Biochemist: The target is the dodecin domain-containing protein from Sphingomonas sp. BK235, and the first template is an antibody Fv. Residues are numbered sequentially along each chain.
Target sequence: MPRFAITYSGAGMANVSVERHDSRAEARRAAVSTATSMLLAEGDRFQQGAVDCEVRHEVTGRAERFRVTLSVQKVA
Starting heavy-chain and light-chain sequences: VH: EVQLQQSGPELVKPGASVKMSCKASGYTFTDGYMHWVKQKPGQGLEWIGYIRPSNGETKYNEKFKGKATLTSDKSSSTAYMELSSLTSEDSAVYYCARNSPFDYWGQGTLVTVSA VL: DIVMTQSPATLSVTPGDRVSLSCRASQSISNFLHWYRQKSHESPRLLIKYADQLESGIPSRFSGSGSGSDFTLSINSVEPEDVGVYYCQNGFQLPWTFGSGTKLEIK

The two are predicted to dock like this:
Amino acid sequence: MPRFAITYSGAGMANVSVERHDSRAEARRAAVSTATSMLLAEGDRFQQGAVDCEVRHEVTGRAERFRVTLSVQKVA
Amino acid sequence: EVQLQQSGPELVKPGASVKMSCKASGYTFTDGYMHWVKQKPGQGLEWIGYIRPSNGETKYNEKFKGKATLTSDKSSSTAYMELSSLTSEDSAVYYCARNSPFDYWGQGTLVTVSA
Amino acid sequence: DIVMTQSPATLSVTPGDRVSLSCRASQSISNFLHWYRQKSHESPRLLIKYADQLESGIPSRFSGSGSGSDFTLSINSVEPEDVGVYYCQNGFQLPWTFGSGTKLEIK
Repeated sequence: MPRFAITYSGAGMANVSVERHDSRAEARRAAVSTATSMLLAEGDRFQQGAVDCEVRHEVTGRAERFRVTLSVQKVA
Repeated sequence: EVQLQQSGPELVKPGASVKMSCKASGYTFTDGYMHWVKQKPGQGLEWIGYIRPSNGETKYNEKFKGKATLTSDKSSSTAYMELSSLTSEDSAVYYCARNSPFDYWGQGTLVTVSA
Repeated sequence: DIVMTQSPATLSVTPGDRVSLSCRASQSISNFLHWYRQKSHESPRLLIKYADQLESGIPSRFSGSGSGSDFTLSINSVEPEDVGVYYCQNGFQLPWTFGSGTKLEIK
């Protein structure tokens, strides 16, 4: 099975976390879910937060980088 | 090697402000976050907030909003924390620490607030 | 805020003992749990990150386990230099929060 490593950066973190996932799509979904949960701690504020994620195939080294953002905006 | 060198102890009166520093060396200062942590004598650890030196982004623990102000100076690789309207509850050791998990810590700055 | 609860508050042991320190989070924090040791009059030192990853330079007698809300730091053979206060940290959601600590003493 292919292994995909996920790393997170943002919200005061600069780290590497290796998680094994069967596919890039599963790794991306896991990264988005985790980053979203991290961002939900912002409470009732109308502001933006972001966590940068990298999904890298451990064998080939090919990497996909993306940013998960949470924005709570006041609307009429 | 990574080092975080903090400014020396401060003896201050209630109602005053104090600004302390944390000078970083041994890594690229703009490649991370600088956090500040409070420890009252004989007590545990309380996270104050962080600054991201690359763009000045700050986040504060709600308990310290209005009390602490975080800034940094990229040219000197130094992070700063200012505490305002000091009371005896602010008497503590204050650490700077790099990133979460906090892999490197300064030696601490003792602040003593006395009348 | 995520509350981190540590037990026991104090642990008095003999060199060579196997010990376990408990940390519980008030909600799931996945594996974003970090352990520190603070010796008297020193800064905290990172021991274990992400529940079970030993930080470079930390002796292999230290290990961590757990996921979700229940975590354990283990020392398989305590040495005199292990004296200090051990803190766990929520590293999942802001604000970062610490447990109240477990003080490890040698008899």
Every structure and every binding effect we discuss is computed; none has been measured. The first variant pairs heavy-chain Ser100Thr, in CDR-H3, with light-chain Trp96Arg, in CDR-L3. How does it fare?

Structural biologist: Predicted binding is weaker, so the template stays as it was. Heavy-chain Ser100 shares a backbone-to-backbone hydrogen bond with target Gly12. Thr100 keeps it and adds a side-chain hydrogen bond to the Gly12 backbone. Light-chain Trp96 lies against target Met13, whereas Arg96 hydrogen-bonds to the backbone of Ala11. Swapping an aromatic ring for a charge beside nonpolar Met13 may be the cost, but the two changes were not separated.

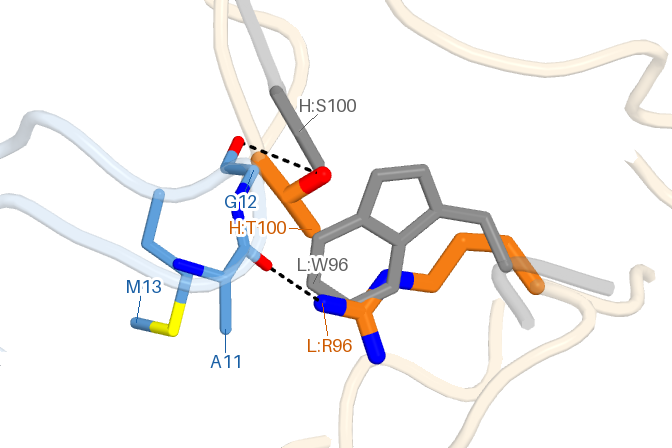
Close-up of heavy-chain Ser100Thr and light-chain Trp96Arg near target Ala11, Gly12 and Met13, with old side chains gray, new ones orange and target residues blue. Dashes in these pictures mark polar contacts in a single prediction; a bond that most other predictions lack is treated as absent in the text.

Biochemist: Next, three changes together: heavy-chain Lys59Arg in CDR-H2, heavy-chain Ser100Asn in CDR-H3 and light-chain Tyr50Val in CDR-L2.

Structural biologist: This variant is predicted to bind better, and all three changes enter the template. It isn't a simple gain: Lys59 has a salt bridge with target Glu42, while Arg59 only grazes Ala41. Asn100 keeps the backbone bond to Gly12 and now also rests on Met13. Val50 lightly touches Val16, Ser17 and Val18, where Tyr50 met only Val16. Elsewhere, heavy-chain Tyr33 gains a hydrogen bond to the Ala11 backbone, and light-chain Gln53 gains one to the Ser17 backbone. A small nonpolar valine plausibly suits the two target valines, though the credit can't be divided.

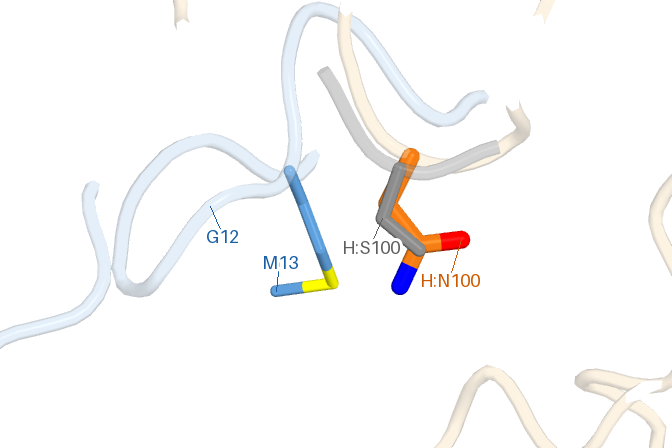
Close-up of heavy-chain Ser100Asn beside target Gly12 and Met13.

Biochemist: What about heavy-chain Pro101Trp, alone, in CDR-H3?

Structural biologist: It is strongly disfavored by the calculation, and Pro101 stays. Proline makes only slight contact with target Val16. With Trp101 the model finds no trustworthy placement for the binder, so there are no new contacts to read. The likeliest reason is size: tryptophan is much bulkier than proline.

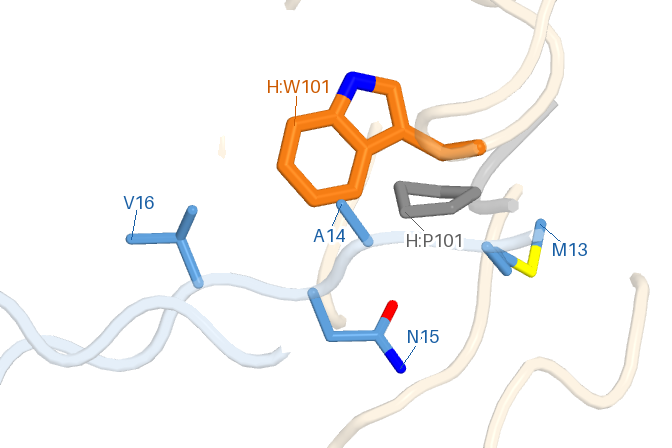
Close-up of heavy-chain Pro101Trp near target Met13, Ala14, Asn15 and Val16.

Biochemist: Now heavy-chain Tyr33Asn in CDR-H1 with light-chain Phe32Val in CDR-L1.

Structural biologist: Predicted binding is far weaker, and the template is unchanged. Heavy-chain Tyr33 covers target Gly10, Gly12 and Met13 and hydrogen-bonds to the Ala11 backbone. Light-chain Phe32 nestles among Tyr8, Val16, Val18, Thr34 and Met38. The variant has no dependable pose. Losing two large aromatic side chains at once probably strips away much nonpolar contact, but the pair can't say which loss matters more.

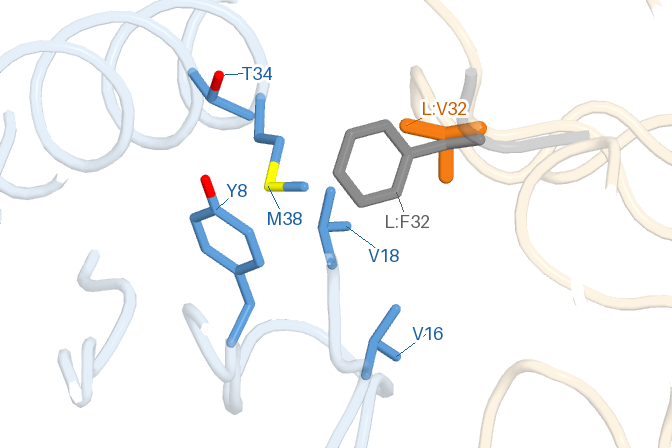
Close-up of light-chain Phe32Val, laid onto the earlier design's pose, near target Tyr8, Val16, Val18, Thr34 and Met38.

Biochemist: Then heavy-chain Tyr50His in CDR-H2, heavy-chain Asn99Phe in CDR-H3 and light-chain Phe92Ile in CDR-L3.

Structural biologist: The predicted effect is strongly negative, so none is kept. In the template, Tyr50 sits on target Ala11 and Gly12, Asn99 on Ala14, and Phe92 on Ser37 and Met38. None of the replacements can be placed reliably. Histidine is smaller than tyrosine and may cover the Ala11-Gly12 loop less well, but any of the three could be responsible.

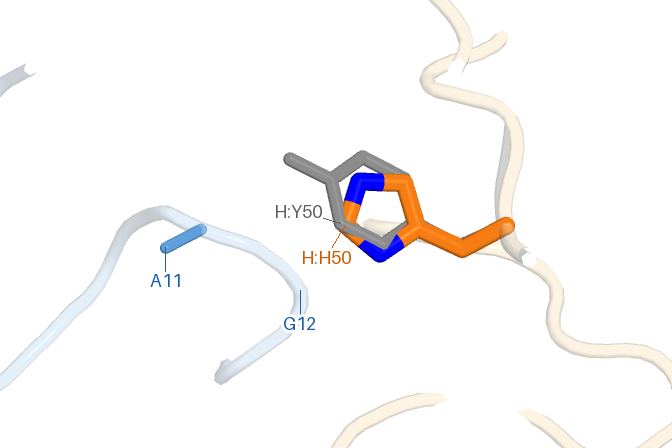
Close-up of heavy-chain Tyr50His, laid onto the earlier design's pose, near target Ala11 and Gly12.

Biochemist: Another triple: heavy-chain Tyr33Ser in CDR-H1, heavy-chain Pro101Gln in CDR-H3 and light-chain Val50Trp in CDR-L2.

Structural biologist: It is predicted to bind far worse, and the template holds. Tyr33 gives up its place over Gly10, Gly12 and Met13, along with its bond to the Ala11 backbone. Pro101 and Val50 touch the target only lightly, at Val16 and at Val16 to Val18 respectively. The model commits to no pose for the variant. Serine is probably too small to replace tyrosine's coverage, though the other two changes may contribute.

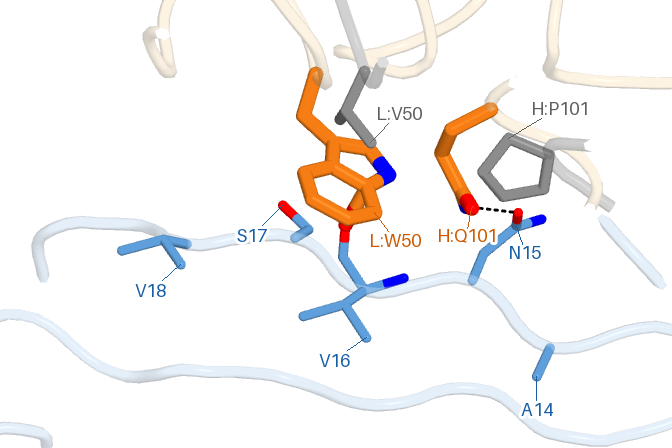
Close-up of light-chain Val50Trp and heavy-chain Pro101Gln near target Ala14, Asn15, Val16, Ser17 and Val18.

Biochemist: Heavy-chain Tyr50Pro, in CDR-H2, is a single change. What happens?

Structural biologist: Predicted binding drops sharply, and Tyr50 remains. This one is isolated, so the loss belongs to position 50 itself. Tyrosine rests on target Ala11 and Gly12; with proline, no credible pose emerges. Proline has neither the reach nor the aromatic ring, which likely leaves that loop poorly covered.

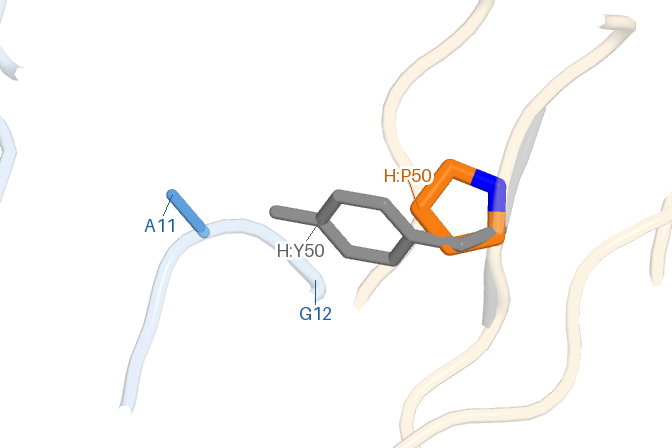
Close-up of heavy-chain Tyr50Pro, laid onto the earlier design's pose, near target Ala11 and Gly12.

Biochemist: And light-chain Val50Arg, alone, in CDR-L2?

Structural biologist: It is predicted to weaken binding greatly, so Val50 stays. Yet the new residue looks busy: Arg50 hydrogen-bonds to target Ser17 and forms a salt bridge with Glu19. The binder shifts, however. Heavy-chain Tyr33 loses its bond to the Ala11 backbone, and light-chain Phe32 comes away from Val16 and Val18. The new polar contacts apparently don't repay those losses.

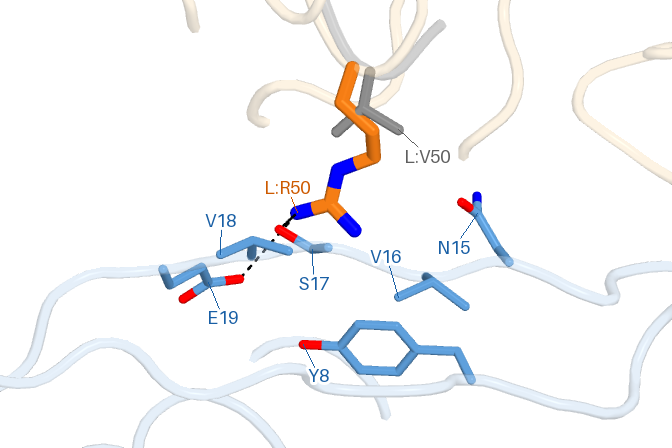
Close-up of light-chain Val50Arg near target Tyr8, Asn15, Val16, Ser17, Val18 and Glu19.

Biochemist: Next come heavy-chain Tyr50Thr in CDR-H2 and light-chain Leu94Phe in CDR-L3.

Structural biologist: The calculation strongly disfavors the pair, and neither is carried forward. Tyr50 leaves Ala11 and Gly12, while Thr50 and Phe94 both settle on Met13. In the shifted pose, heavy-chain Arg59 gains a salt bridge with Glu42, but Tyr33 loses its bond to the Ala11 backbone and Asn100 its backbone bond to Gly12. Threonine is probably too small to hold the loop as tyrosine does, although Phe94 could also drive the shift.

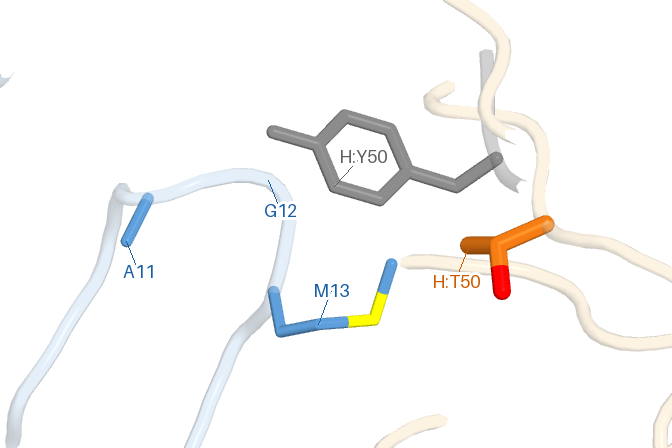
Close-up of heavy-chain Tyr50Thr near target Ala11, Gly12 and Met13.

Biochemist: Consider heavy-chain Tyr33Met in CDR-H1 with light-chain Phe32Lys in CDR-L1.

Structural biologist: Predicted binding is much weaker, and both aromatics stay in the template. Tyr33 covers Gly10, Gly12 and Met13 and bonds to the Ala11 backbone; Phe32 sits among Tyr8, Val16, Val18, Thr34 and Met38. The variant yields no firm pose. Lysine likely brings an unwelcome charge into that mostly nonpolar patch, but Met33 may share the blame.

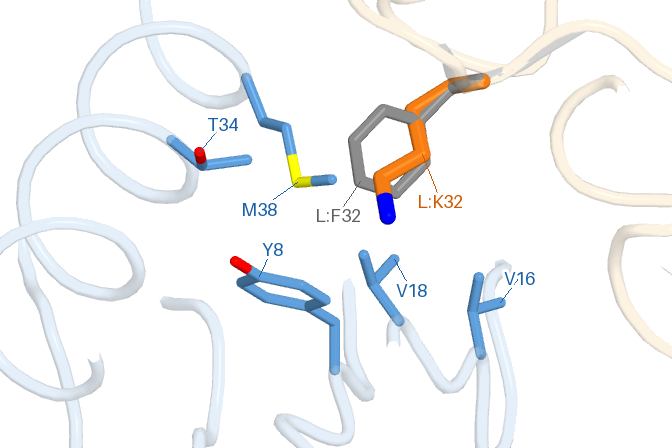
Close-up of light-chain Phe32Lys, laid onto the earlier design's pose, near target Tyr8, Val16, Val18, Thr34 and Met38.

Biochemist: Three light-chain changes now: Val50Tyr and Glu55Ala in CDR-L2, and Leu94Asn in CDR-L3.

Structural biologist: Together they are predicted to bind far worse, so the template keeps all three original residues. Tyr50 moves onto target Asn15, Asn94 brushes Glu42 where Leu94 brushed Ala11, and position 55 has no lasting contact before or after. The pose shifts, and Phe32 loses Tyr8, Val16 and Val18 while gaining Ser37. The larger Tyr50 may be what disturbs this edge, but the trio doesn't prove it.

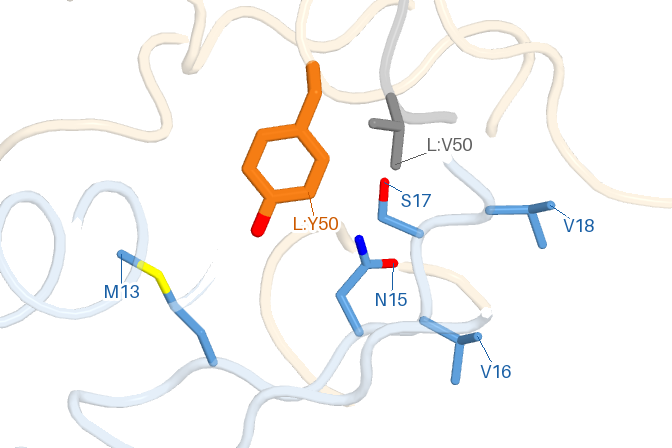
Close-up of light-chain Val50Tyr near target Met13, Asn15, Val16, Ser17 and Val18.

Biochemist: How about heavy-chain Asn99Glu and Asn100Glu in CDR-H3, with light-chain Phe92Tyr in CDR-L3?

Structural biologist: The predicted effect is heavily negative, and the template stands. Asn99 lies on Ala14; Asn100 touches Met13 and holds the Gly12 backbone; Phe92 rests on Ser37 and Met38. No reliable pose survives the changes. Two neighboring negative charges facing nonpolar Ala14 and Met13 are a likely problem, though Tyr92 isn't cleared.

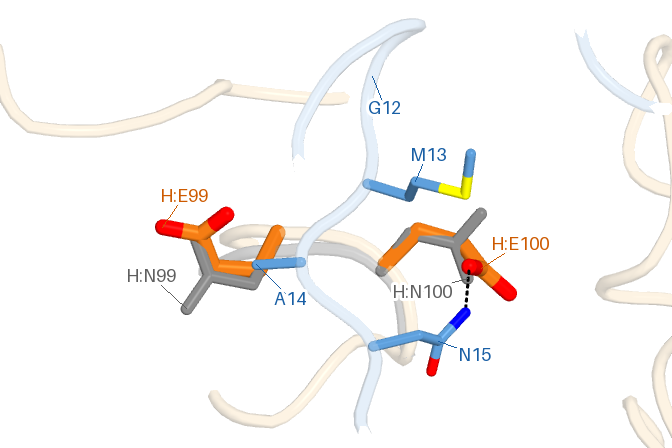
Close-up of heavy-chain Asn100Glu and Asn99Glu near target Gly12, Met13, Ala14 and Asn15.

Biochemist: Take heavy-chain Asn100Arg, by itself, in CDR-H3.

Structural biologist: Predicted binding is essentially unchanged, so Asn100 is retained. Arg100 keeps the backbone bond to Gly12 and the contact with Met13, and adds a side-chain hydrogen bond to the Ala11 backbone. Arg59 also gains a salt bridge with Glu42, while light-chain Trp96 loses Met13. The contacts alone don't explain why these additions bring no net benefit.

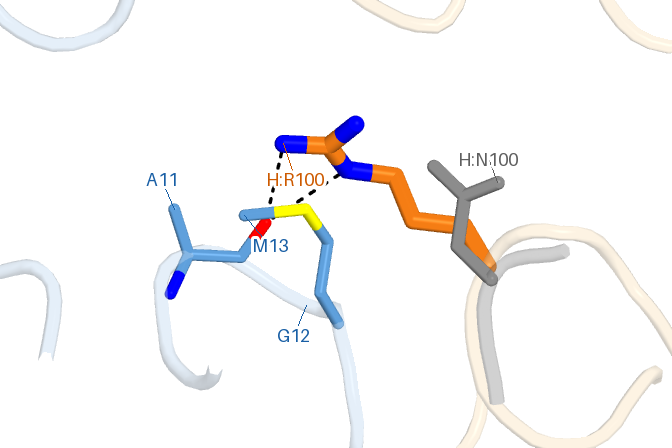
Close-up of heavy-chain Asn100Arg near target Ala11, Gly12 and Met13.

Biochemist: Now light-chain Leu94Asn, in CDR-L3, on its own.

Structural biologist: It is predicted to strengthen binding, and Asn94 joins the template. Its own touch is light, moving from Ala11 to Ala41 and Glu42. Around it, heavy-chain Tyr33 gains Ala11 and Arg59 gains a salt bridge with Glu42, while Trp96 loses Met13 and heavy-chain Lys65 comes near like-charged Arg45. A polar side chain may simply suit the surroundings of Glu42 better than leucine. Since the change helps alone, the earlier triple containing it probably failed because of its partners or the combination.

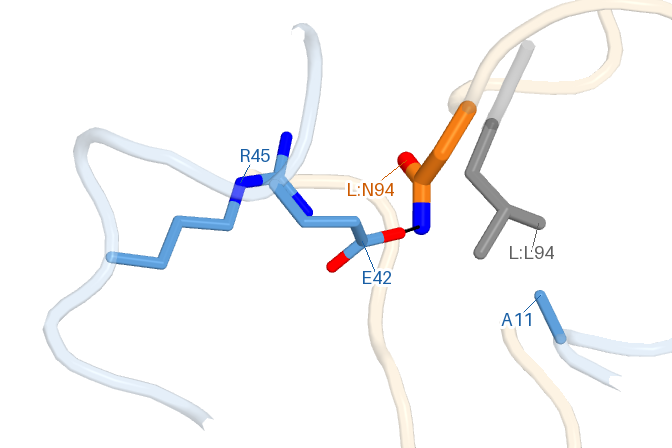
Close-up of light-chain Leu94Asn near target Ala11, Glu42 and Arg45.

Biochemist: Next, heavy-chain Tyr33Phe in CDR-H1 with light-chain Phe92Ile and Gln93Glu in CDR-L3.

Structural biologist: This variant is predicted to bind far worse, and nothing is adopted. Tyr33 covers Gly10 to Met13 and bonds to the Ala11 backbone; Phe92 sits on Ser37 and Met38; Gln93 touches Ala41 and bonds to the Ser37 backbone. The model can't place the variant with confidence. Phenylalanine keeps the ring but lacks the hydroxyl needed for Tyr33's hydrogen bond, a plausible part of the loss among three changes.

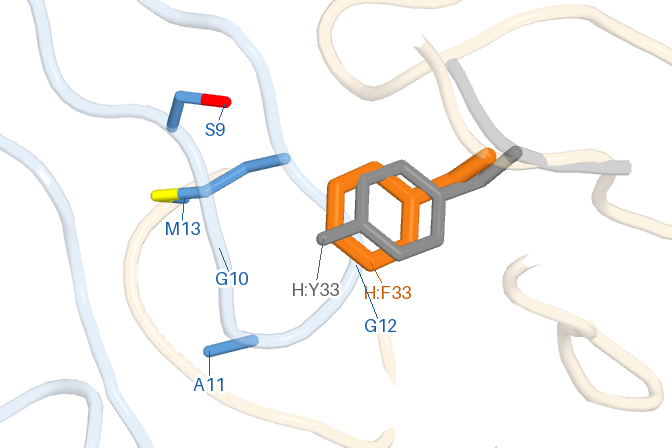
Close-up of heavy-chain Tyr33Phe near target Ser9, Gly10, Ala11, Gly12 and Met13.

Biochemist: And light-chain Asn31Leu in CDR-L1 with Trp96Phe in CDR-L3?

Structural biologist: The pair is favored by the calculation, and both changes enter the template. Asn31 only skims target Val18, whereas Leu31 sits firmly against it. Phe96 brushes Ala11 much as Trp96 did. Tyr33 loses its contact with Ala11's side but keeps the backbone bond there. Matching nonpolar leucine to nonpolar valine is a reasonable explanation, though Phe96's share is unknown.

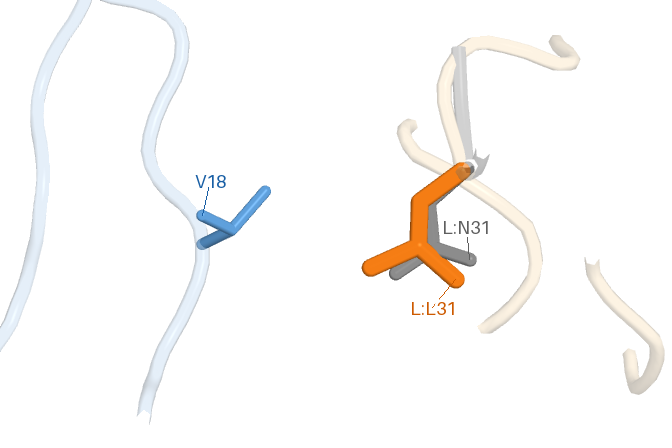
Close-up of light-chain Asn31Leu near target Val18.

Biochemist: Then light-chain Gly91Asp with Phe96Leu, both in CDR-L3.

Structural biologist: Predicted binding is far weaker, and the template is untouched. Gly91 lightly meets Met13 and Phe96 lightly meets Ala11, yet the variant has no convincing pose. Giving position 91 a side chain may crowd the spot beside Met13; Leu96 can't be ruled out as a cause.

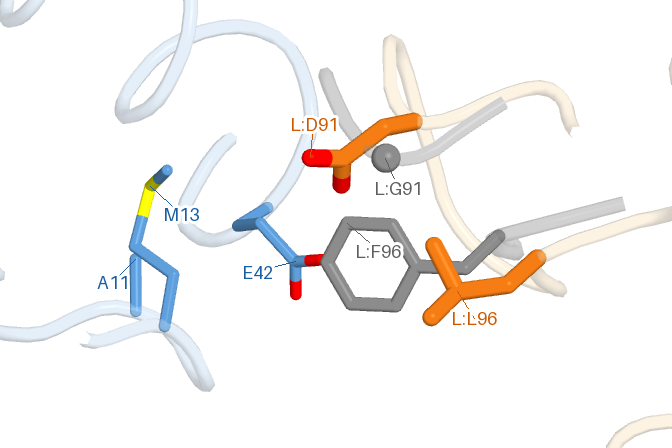
Close-up of light-chain Gly91Asp and Phe96Leu near target Ala11, Met13 and Glu42.

Biochemist: What of heavy-chain Tyr33Asp in CDR-H1 with light-chain Gly91Pro and Phe92Leu in CDR-L3?

Structural biologist: It is predicted to be far worse, so the template stays. The changes remove Tyr33 from Gly10, Gly12, Met13 and the Ala11 backbone, and Phe92 from Ser37 and Met38; Gly91 only grazes Met13. Again no pose can be trusted. Aspartate offers a charge where an aromatic ring had covered the glycine-rich loop, a likely but unisolated fault.

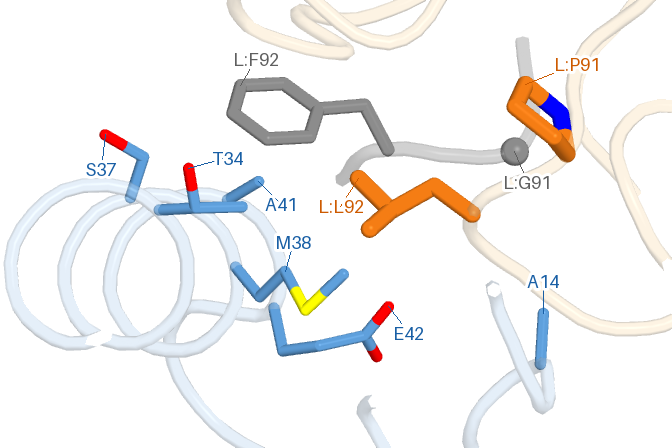
Close-up of light-chain Phe92Leu and Gly91Pro near target Ala14, Thr34, Ser37, Met38, Ala41 and Glu42.

Biochemist: Which design is best overall, and what does this target want from a binder?

Structural biologist: The best is the template carrying heavy-chain Lys59Arg and Ser100Asn with light-chain Asn31Leu, Tyr50Val, Leu94Asn and Trp96Phe. It is predicted to bind far better than the start; whether it truly binds is unknown.
Final heavy-chain and light-chain sequences: VH: EVQLQQSGPELVKPGASVKMSCKASGYTFTDGYMHWVKQKPGQGLEWIGYIRPSNGETRYNEKFKGKATLTSDKSSSTAYMELSSLTSEDSAVYYCARNNPFDYWGQGTLVTVSA VL: DIVMTQSPATLSVTPGDRVSLSCRASQSISLFLHWYRQKSHESPRLLIKVADQLESGIPSRFSGSGSGSDFTLSINSVEPEDVGVYYCQNGFQNPFTFGSGTKLEIK

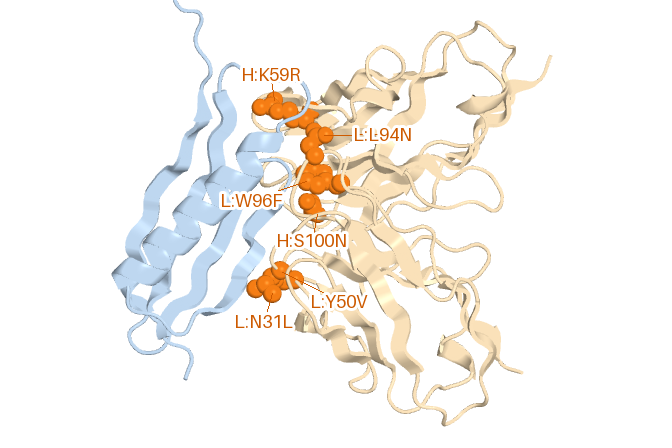
The whole final complex, with the target pale blue, the binder pale orange and the side chains that differ from the start as orange spheres.

Structural biologist: The predictions favor an aromatic grip on the target's Gly10-Met13 stretch. Heavy-chain Tyr50 is the clearest case, since proline alone ruins the predicted binding. Tyr33 looks equally important, with a ring and a hydroxyl both in use, but its five replacements were always tested with other changes. Heavy-chain position 100 tolerates asparagine or arginine, while the glutamate pair at 99 and 100 fared badly.

On the light chain, Phe32 and Phe92 fill nonpolar ground around Val16, Val18 and Met38, and every variant replacing them did far worse, though never alone. Leucine at 31 appears to suit Val18. Position 50 favors small, nonpolar valine over arginine, and probably over larger aromatics. Asparagine suits position 94 near Glu42, where Arg59 of the heavy chain can also supply a positive charge. The predictions advise against bulk at heavy-chain Pro101, and probably against any side chain at light-chain Gly91. They also warn that a new salt bridge is a poor bargain if it shifts the binder off its aromatic contacts.